The target is the iron-sulfur subunit of ubiquinol-cytochrome c reductase from Flavobacteriaceae, or possibly one domain of it. The site combines strands and loops with a little helix, and the binder is a 126-residue nanobody. Every structure and binding effect described here is computed; none is measured.

Target sequence: MLRVSKGEFQQVKGEKQIERDFVVIQSHSMRYPIGIFKTQNSDYLASLMQCTHRGCELNIGGGIFNCPCHGSEFDPSGRVLEGLAEENLKSFEITADNENIYVHVS

Starting nanobody: QVQLVESGGGPVEAGGSLRLSCAASGRNLDEYAFAWFRQAPGKEREFLSVLFIKTGRQSIADSVKGRFTMSRDPAKITVYLQMNGLKPEDTAVYYCAATTQVVVLGTPSDKEFDDWGQGTQVTVSS

Backbone model:
Amino acid sequence: MLRVSKGEFQQVKGEKQIERDFVVIQSHSMRYPIGIFKTQNSDYLASLMQCTHRGCELNIGGGIFNCPCHGSEFDPSGRVLEGLAEENLKSFEITADNENIYVHVS
Amino acid sequence: QVQLVESGGGPVEAGGSLRLSCAASGRNLDEYAFAWFRQAPGKEREFLSVLFIKTGRQSIADSVKGRFTMSRDPAKITVYLQMNGLKPEDTAVYYCAATTQVVVLGTPSDKEFDDWGQGTQVTVSS
């Protein structure tokens, strides 16, 4: 179980706190990072950032996952939107308490 | 826990180069991510780079990309920071840090790292 502080969705830029709607985390044992989107209802969606077409590492831009290799796109829940990928991203269950979210990787 | 000892700092002229070393000792060192941070006088600690030993994955801050390179000794856990094109604004204490916890990519916080070296001073003269 990977622990992530909810504070990671609040960034300090100068003297202001800025909310961001996603974070990317890396564990020491995993080859690919995990992208975590925060929804409008303060729910969290975690997807493995491995493209299901040919395994390229994804990035996040424009509020979605983007594959730089062949142009596949996936929504914040990991569902295929466009491109050569035919399968959704691997997703992870998230639980939370008042201060942290917990990504269940196994 | 891991003990970290930085070395290789010192004075250097602008435009010059330095290579910092961080010797790590402890158990299960391959389960760690190692990072470089720096702190200039009167400023907060700034993330520079991170290397995950088991996977070889690394990341470097945009502010030093193209000038600084992180690497490691393939035979042992010593991590390096090669610093080229040094500028007076690079003057800072440089720290090696380590963690077995999750690292948030982009701008990792120094609070994510459990073990720290004492730091090594880099002073870049104009």

Numbering runs sequentially along each chain, without an antibody scheme. In the nanobody's CDR3 loop, Val103 and Leu105 pair backbone to backbone with target Gln26 and Val24, while Val102 and Val104 add packing. In CDR2, Phe52 rests on target Gln26, Ser27 and His28, and Arg57 forms a salt bridge with target Glu57. Each step mutates the current lead, the best design so far, and is compared with it.

## Step 1: E31L+V102F

Assume E31L+V102F is introduced. Is binding predicted to drop? Yes, sharply. Glu31 in CDR1 only grazes target His28, while Val102 sits against target Leu2 and Ser27. The mutant cannot be placed reliably on the target. Phenylalanine may be too bulky here, but either mutation could be responsible.

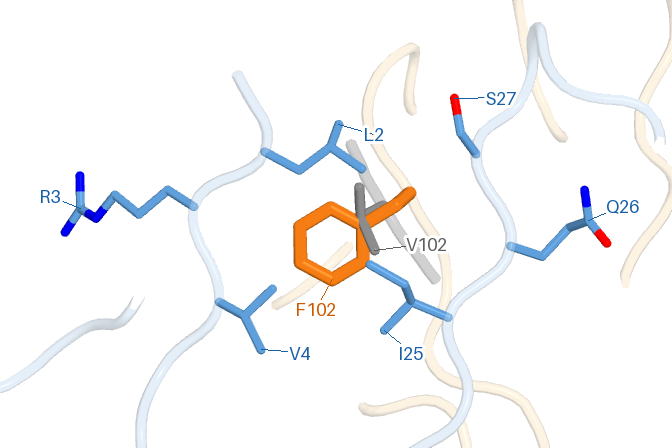
V102F beside target Leu2, Ile25 and Ser27, with the old side chain gray, the new one orange and target residues blue. Dashes in these pictures mark polar contacts in a single prediction; the text goes by what most predictions agree on, which may be fewer bonds.

## Step 2: F52Y+K54M

Where does F52Y+K54M belong: stronger binder, weaker binder or no change? It is predicted to be much weaker. The ring lying on target Gln26 through His28 gains a hydroxyl, and Lys54, at the fringe of target His28 and Ser29, loses its charge. No dependable bound arrangement emerges to show which matters.

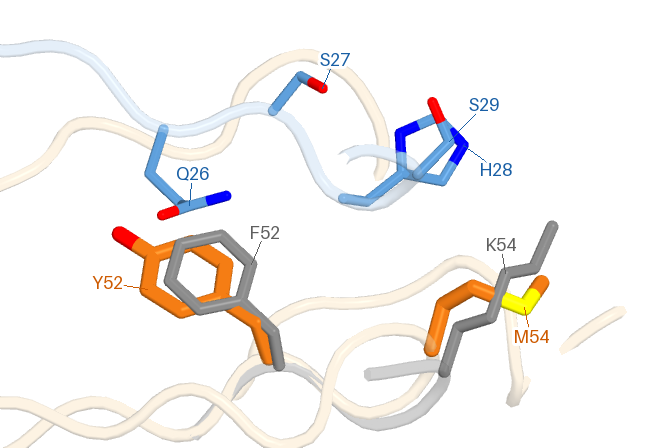
F52Y+K54M overlaid on the earlier design's pose, with target Gln26 through Ser29.

## Step 3: T100Y

Is T100Y likely to strengthen binding? No, it is predicted to weaken it greatly. Thr100 in CDR3 just brushes target His28, and with tyrosine the model finds no convincing complex. A large ring may not fit this part of the loop.

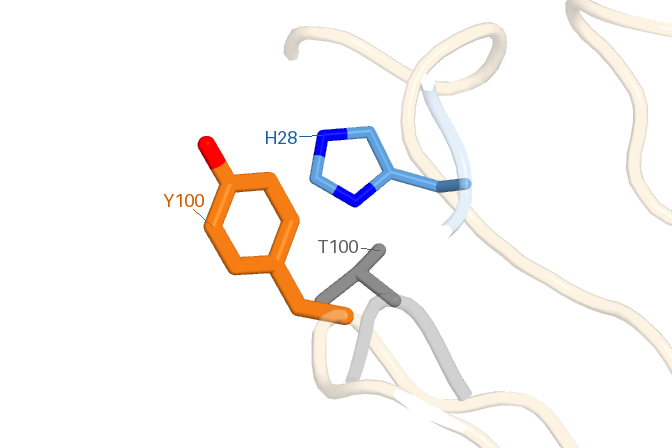
T100Y near target His28.

## Step 4: F52W+T55K

Does F52W+T55K make a weaker binder? Yes, a weaker one by prediction. Trp52 keeps target Gln26 and His28 but loses Ser27. Thr55 skims the target's His28 to Arg31 loop, whereas Lys55 leans on His28 and hydrogen-bonds to the Met30 backbone. Positive charge near target Arg31 might be unfavorable, though neither mutation is isolated.

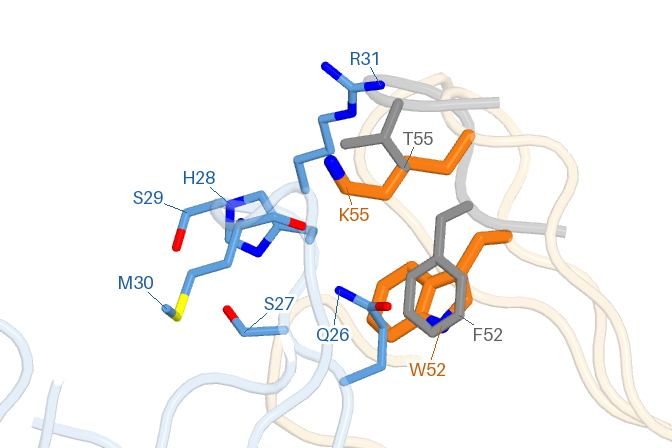
F52W+T55K along target Gln26 through Arg31.

## Step 5: F52H

Is the interaction likely to be reinforced by F52H? No, it is expected to be undermined. Of phenylalanine's three target partners, His52 retains only Gln26, and binder Val102 loses target Ser27. Despite new contacts at target Glu8, a smaller, more polar ring seems to serve less well.

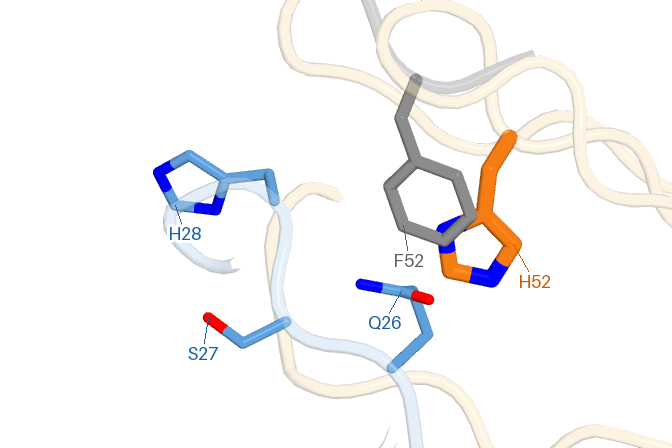
F52H with target Gln26, Ser27 and His28.

## Step 6: E112Q

What does E112Q do to the strength of the complex? It strengthens it in the model. Glu112 in CDR3 holds a negative charge close to target Glu8, while neutral Gln112 makes only light contact there. Relief of repulsion probably outweighs the lost packing of binder Arg57 on target Pro33. This becomes the current lead.

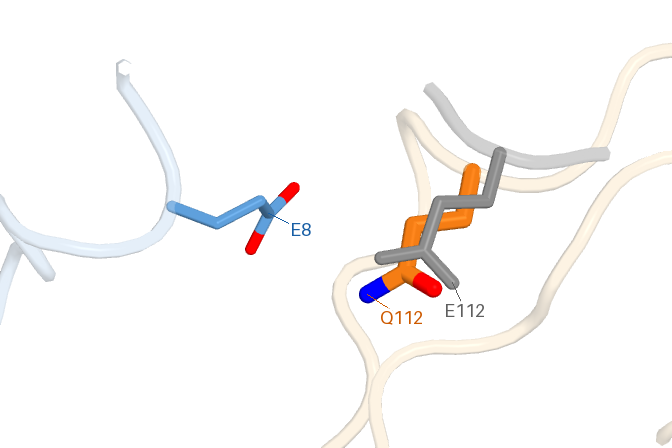
E112Q beside target Glu8.

## Step 7: A33P+R57K

Suppose A33P+R57K is made. Is binding predicted to fall? Yes, steeply. Lys57 preserves arginine's contacts with target Gln26 and Glu57 but not its hydrogen bond to the target's Arg31 backbone, and binder Lys54 and Thr55 leave target Ser29. Pro33 grazes target His28, where alanine has no steady contact. Either lysine's shorter reach or proline's rigidity could be the cause.

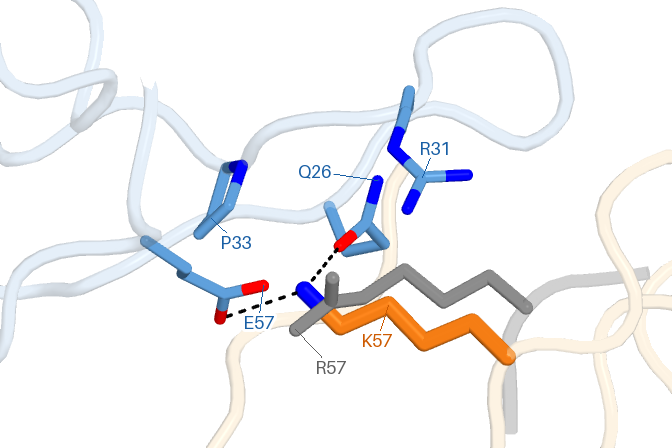
R57K among target Gln26, Arg31, Pro33 and Glu57.

## Step 8: T55W

Would you class T55W as stronger, weaker or unchanged? Predicted binding is weaker. Thr55 rests on target Ser29; Trp55 instead covers target His28, Met30 and Arg31 and hydrogen-bonds to that loop's backbone. However, binder Phe52, Lys54 and Arg57 all give up contacts, suggesting that the big ring settles in at its neighbors' expense.

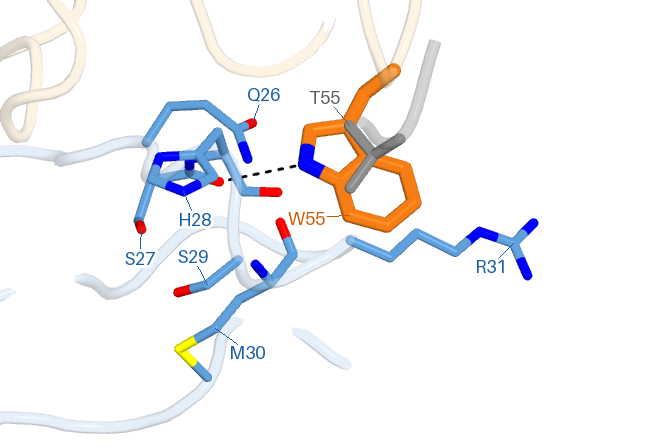
T55W along target Gln26 through Arg31.

## Step 9: F52Y

Is F52Y alone likely to tighten binding? No, a large loss is predicted. Tyr52 still lies on target Gln26 and His28 and adds a hydrogen bond to the Gln26 backbone, but binder Lys54 and Thr55 lose target Ser29. Accommodating the hydroxyl may shift CDR2.

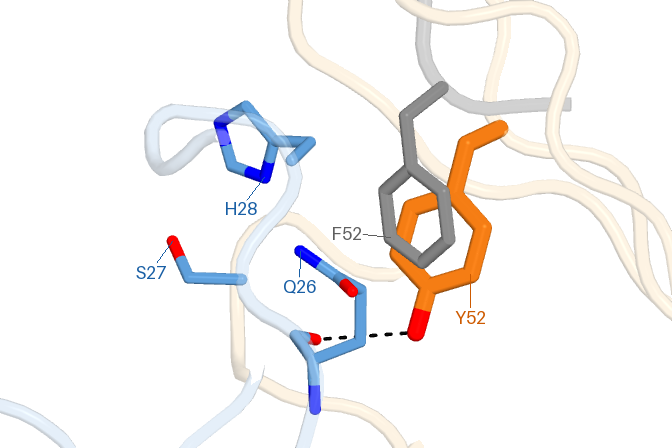
F52Y with target Gln26, Ser27 and His28.

## Step 10: Q101G

Might Q101G make this a weaker binder? Not weaker; it is predicted to be stronger. Gln101 in CDR3 hardly reaches target Arg3, and glycine makes no lasting contact. Binder Glu31 gains packing on target His28, while Lys54 and Thr55 lose target Ser29. These contacts leave the gain unexplained, though glycine may let the loop relax. Q101G joins E112Q in the current lead.

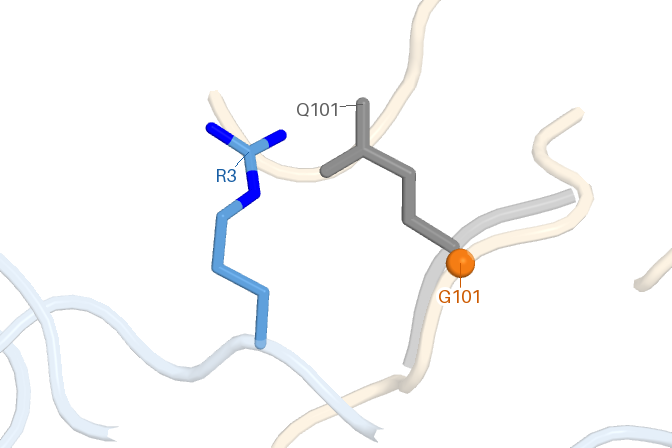
Q101G near target Arg3.

## Step 11: L105I

Should we expect L105I to reinforce the interaction? No, the modelled interaction weakens. Isoleucine keeps leucine's backbone bond to target Val24 and its packing on Val24 and Gln26, but binder Val104 slips off target Val23. Branching nearer the backbone may disturb the local fit.

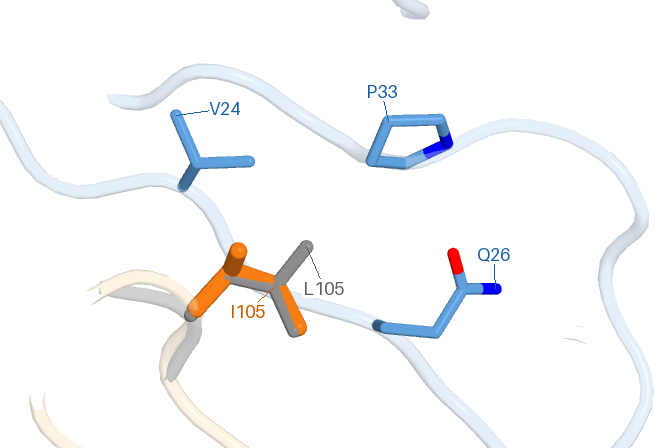
L105I with target Val24, Gln26 and Pro33.

## Step 12: E31T

How does E31T affect the strength of the complex? Nothing notable is predicted. Threonine lies against target His28 as glutamate does, and binder Arg57 regains target Pro33. The charge seems dispensable, and the current lead keeps Glu31.

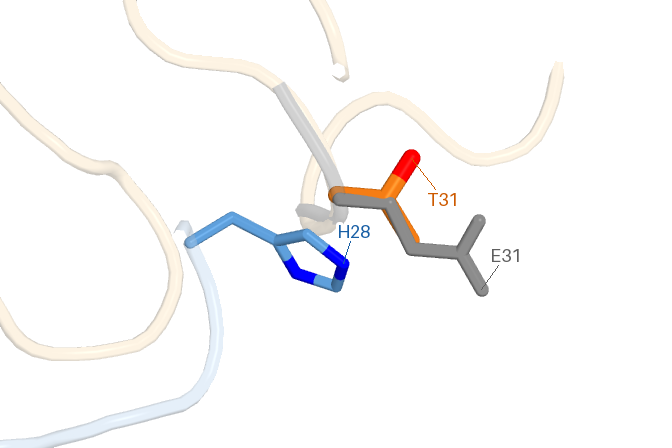
E31T beside target His28.

## Step 13: F52L

Assume F52L is introduced. Is binding predicted to drop? Yes, by a lot. Leucine holds target Gln26 and His28 but not Ser27. CDR3 contacts change too, with Val104 leaving target Val23 and new bonds forming to target Ser5 and Glu8. Hydrophobicity alone apparently cannot replace a broad, flat ring.

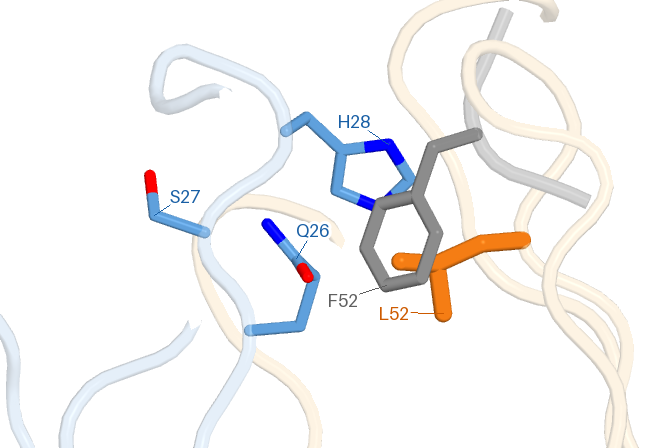
F52L with target Gln26, Ser27 and His28.

## Step 14: F52W+K54E

Which bin takes F52W+K54E: stronger, weaker or no change? Stronger, the model predicts. Trp52 covers target Gln26 and His28, giving up Ser27. Where lysine scarcely engages, Glu54 hydrogen-bonds to target His28 and rests on Ser29, and a carboxylate is a natural partner for histidine. The contrast with step 4 hints at a role for Glu54, but neither mutation is tested alone. Both enter the current lead.

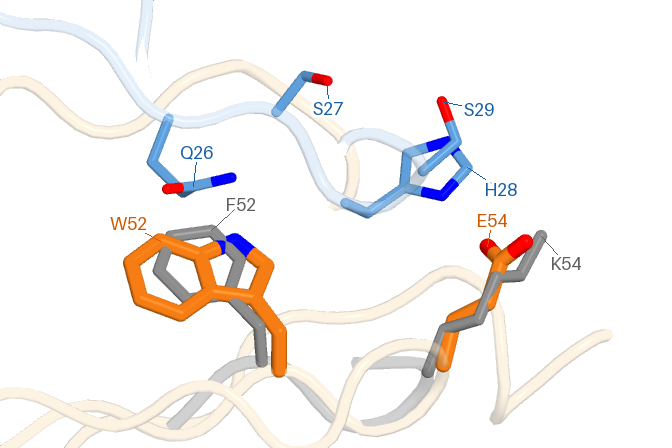
F52W+K54E along target Gln26 through Ser29.

## Step 15: E31D+L105H

Is E31D+L105H likely to strengthen binding? No, computed binding is far weaker. Asp31 stays on target His28 and adds a backbone hydrogen bond. His105 keeps target Val24, reaches Pro33 and trades packing on Gln26 for a hydrogen bond. Burying a polar ring may cost more than it returns, although Asp31 could contribute.

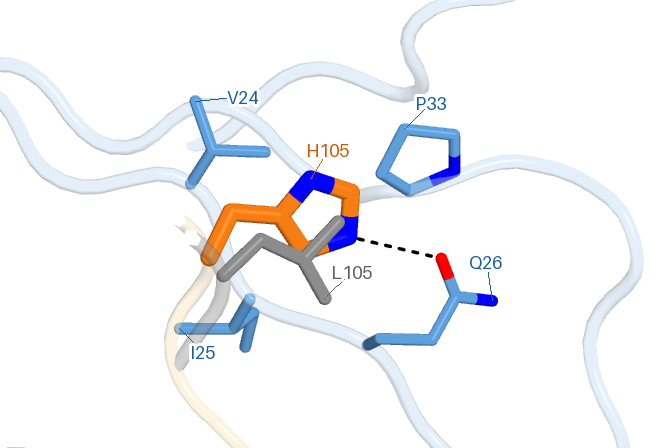
L105H among target Val24, Ile25, Gln26 and Pro33.

## Step 16: W52S+T100A

Can you tell whether W52S+T100A gives a weaker binder? It is predicted to give a much weaker one. Ser52 loses tryptophan's hold on target Gln26 and His28, and binder Glu54 leaves target Ser29. Ala100, like threonine, merely brushes target His28. The missing ring is the likelier cause, though it is not isolated.

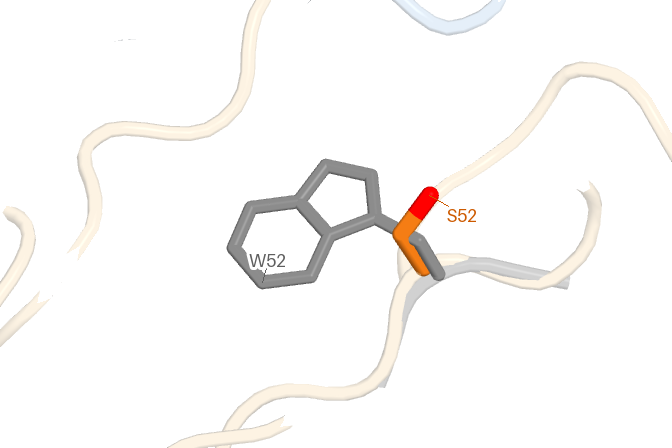
W52S, with the old binder laid onto the new pose and no target residue close enough to draw.

## Step 17: V102T

Is the interaction likely to be reinforced by V102T? No, it is predicted to suffer. Val102 now nestles against target Leu2 and Ile25, and threonine keeps only Ile25. The two side chains are similar in shape, so the hydroxyl probably suits this greasy patch poorly.

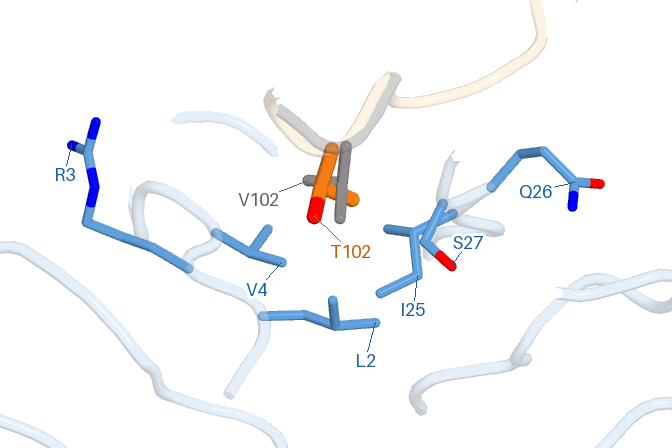
V102T beside target Leu2, Val4 and Ile25.

## Step 18: R57Y+L105Y

What does R57Y+L105Y do to the complex? It weakens it greatly in the model. Tyr57 loses all of arginine's contacts, including the salt bridge to target Glu57. Tyr105 retains leucine's contacts and adds a hydrogen bond to target Gln26. That points toward the loss of arginine without clearing Tyr105.

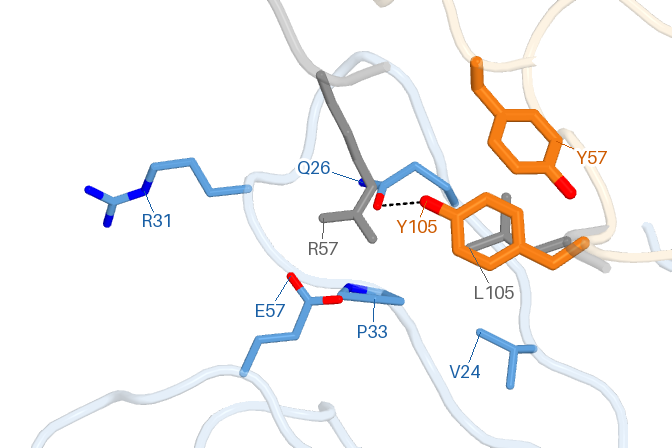
R57Y+L105Y among target Val24, Gln26, Pro33 and Glu57.

## What the target wants

The best design carries F52W+K54E+Q101G+E112Q. It is predicted to bind far better than the starting nanobody, with a confidently modelled interface.

Final sequence: QVQLVESGGGPVEAGGSLRLSCAASGRNLDEYAFAWFRQAPGKEREFLSVLWIETGRQSIADSVKGRFTMSRDPAKITVYLQMNGLKPEDTAVYYCAATTGVVVLGTPSDKQFDDWGQGTQVTVSS

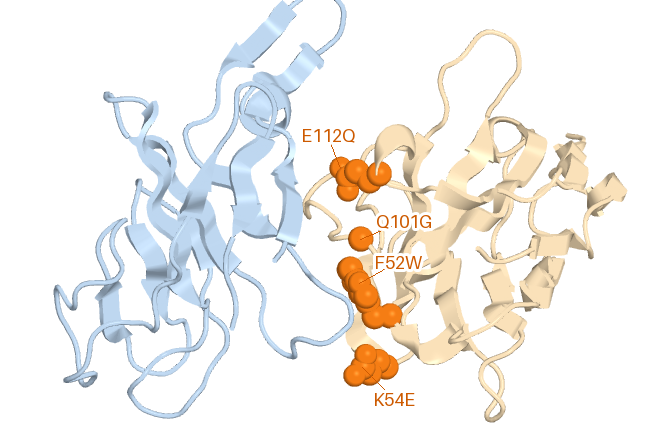
The whole final complex, with the target pale blue, the binder pale orange and side chains that differ from the start as orange spheres.

The predictions favor a CDR3 whose backbone pairs with target Val24 and Gln26, with leucine at binder position 105 and a compact nonpolar valine at 102 against target Leu2 and Ile25. They prefer glycine to glutamine at 101, and neutral glutamine at 112, which in the final model hydrogen-bonds to target Glu8.

In CDR2, they favor a large, mostly nonpolar aromatic ring at 52 over target Gln26 and His28, best seen as Trp52 paired with Glu54. They also favor keeping Arg57, which links target Gln26, Pro33 and Glu57.

They argue against negative charge at binder position 112, tyrosine, histidine or leucine at 52, bulky rings at 55 and 100, threonine at 102 and isoleucine at 105. Extra hydrogen bonds alone are a poor guide, since several variants gain them and are still predicted to bind more weakly.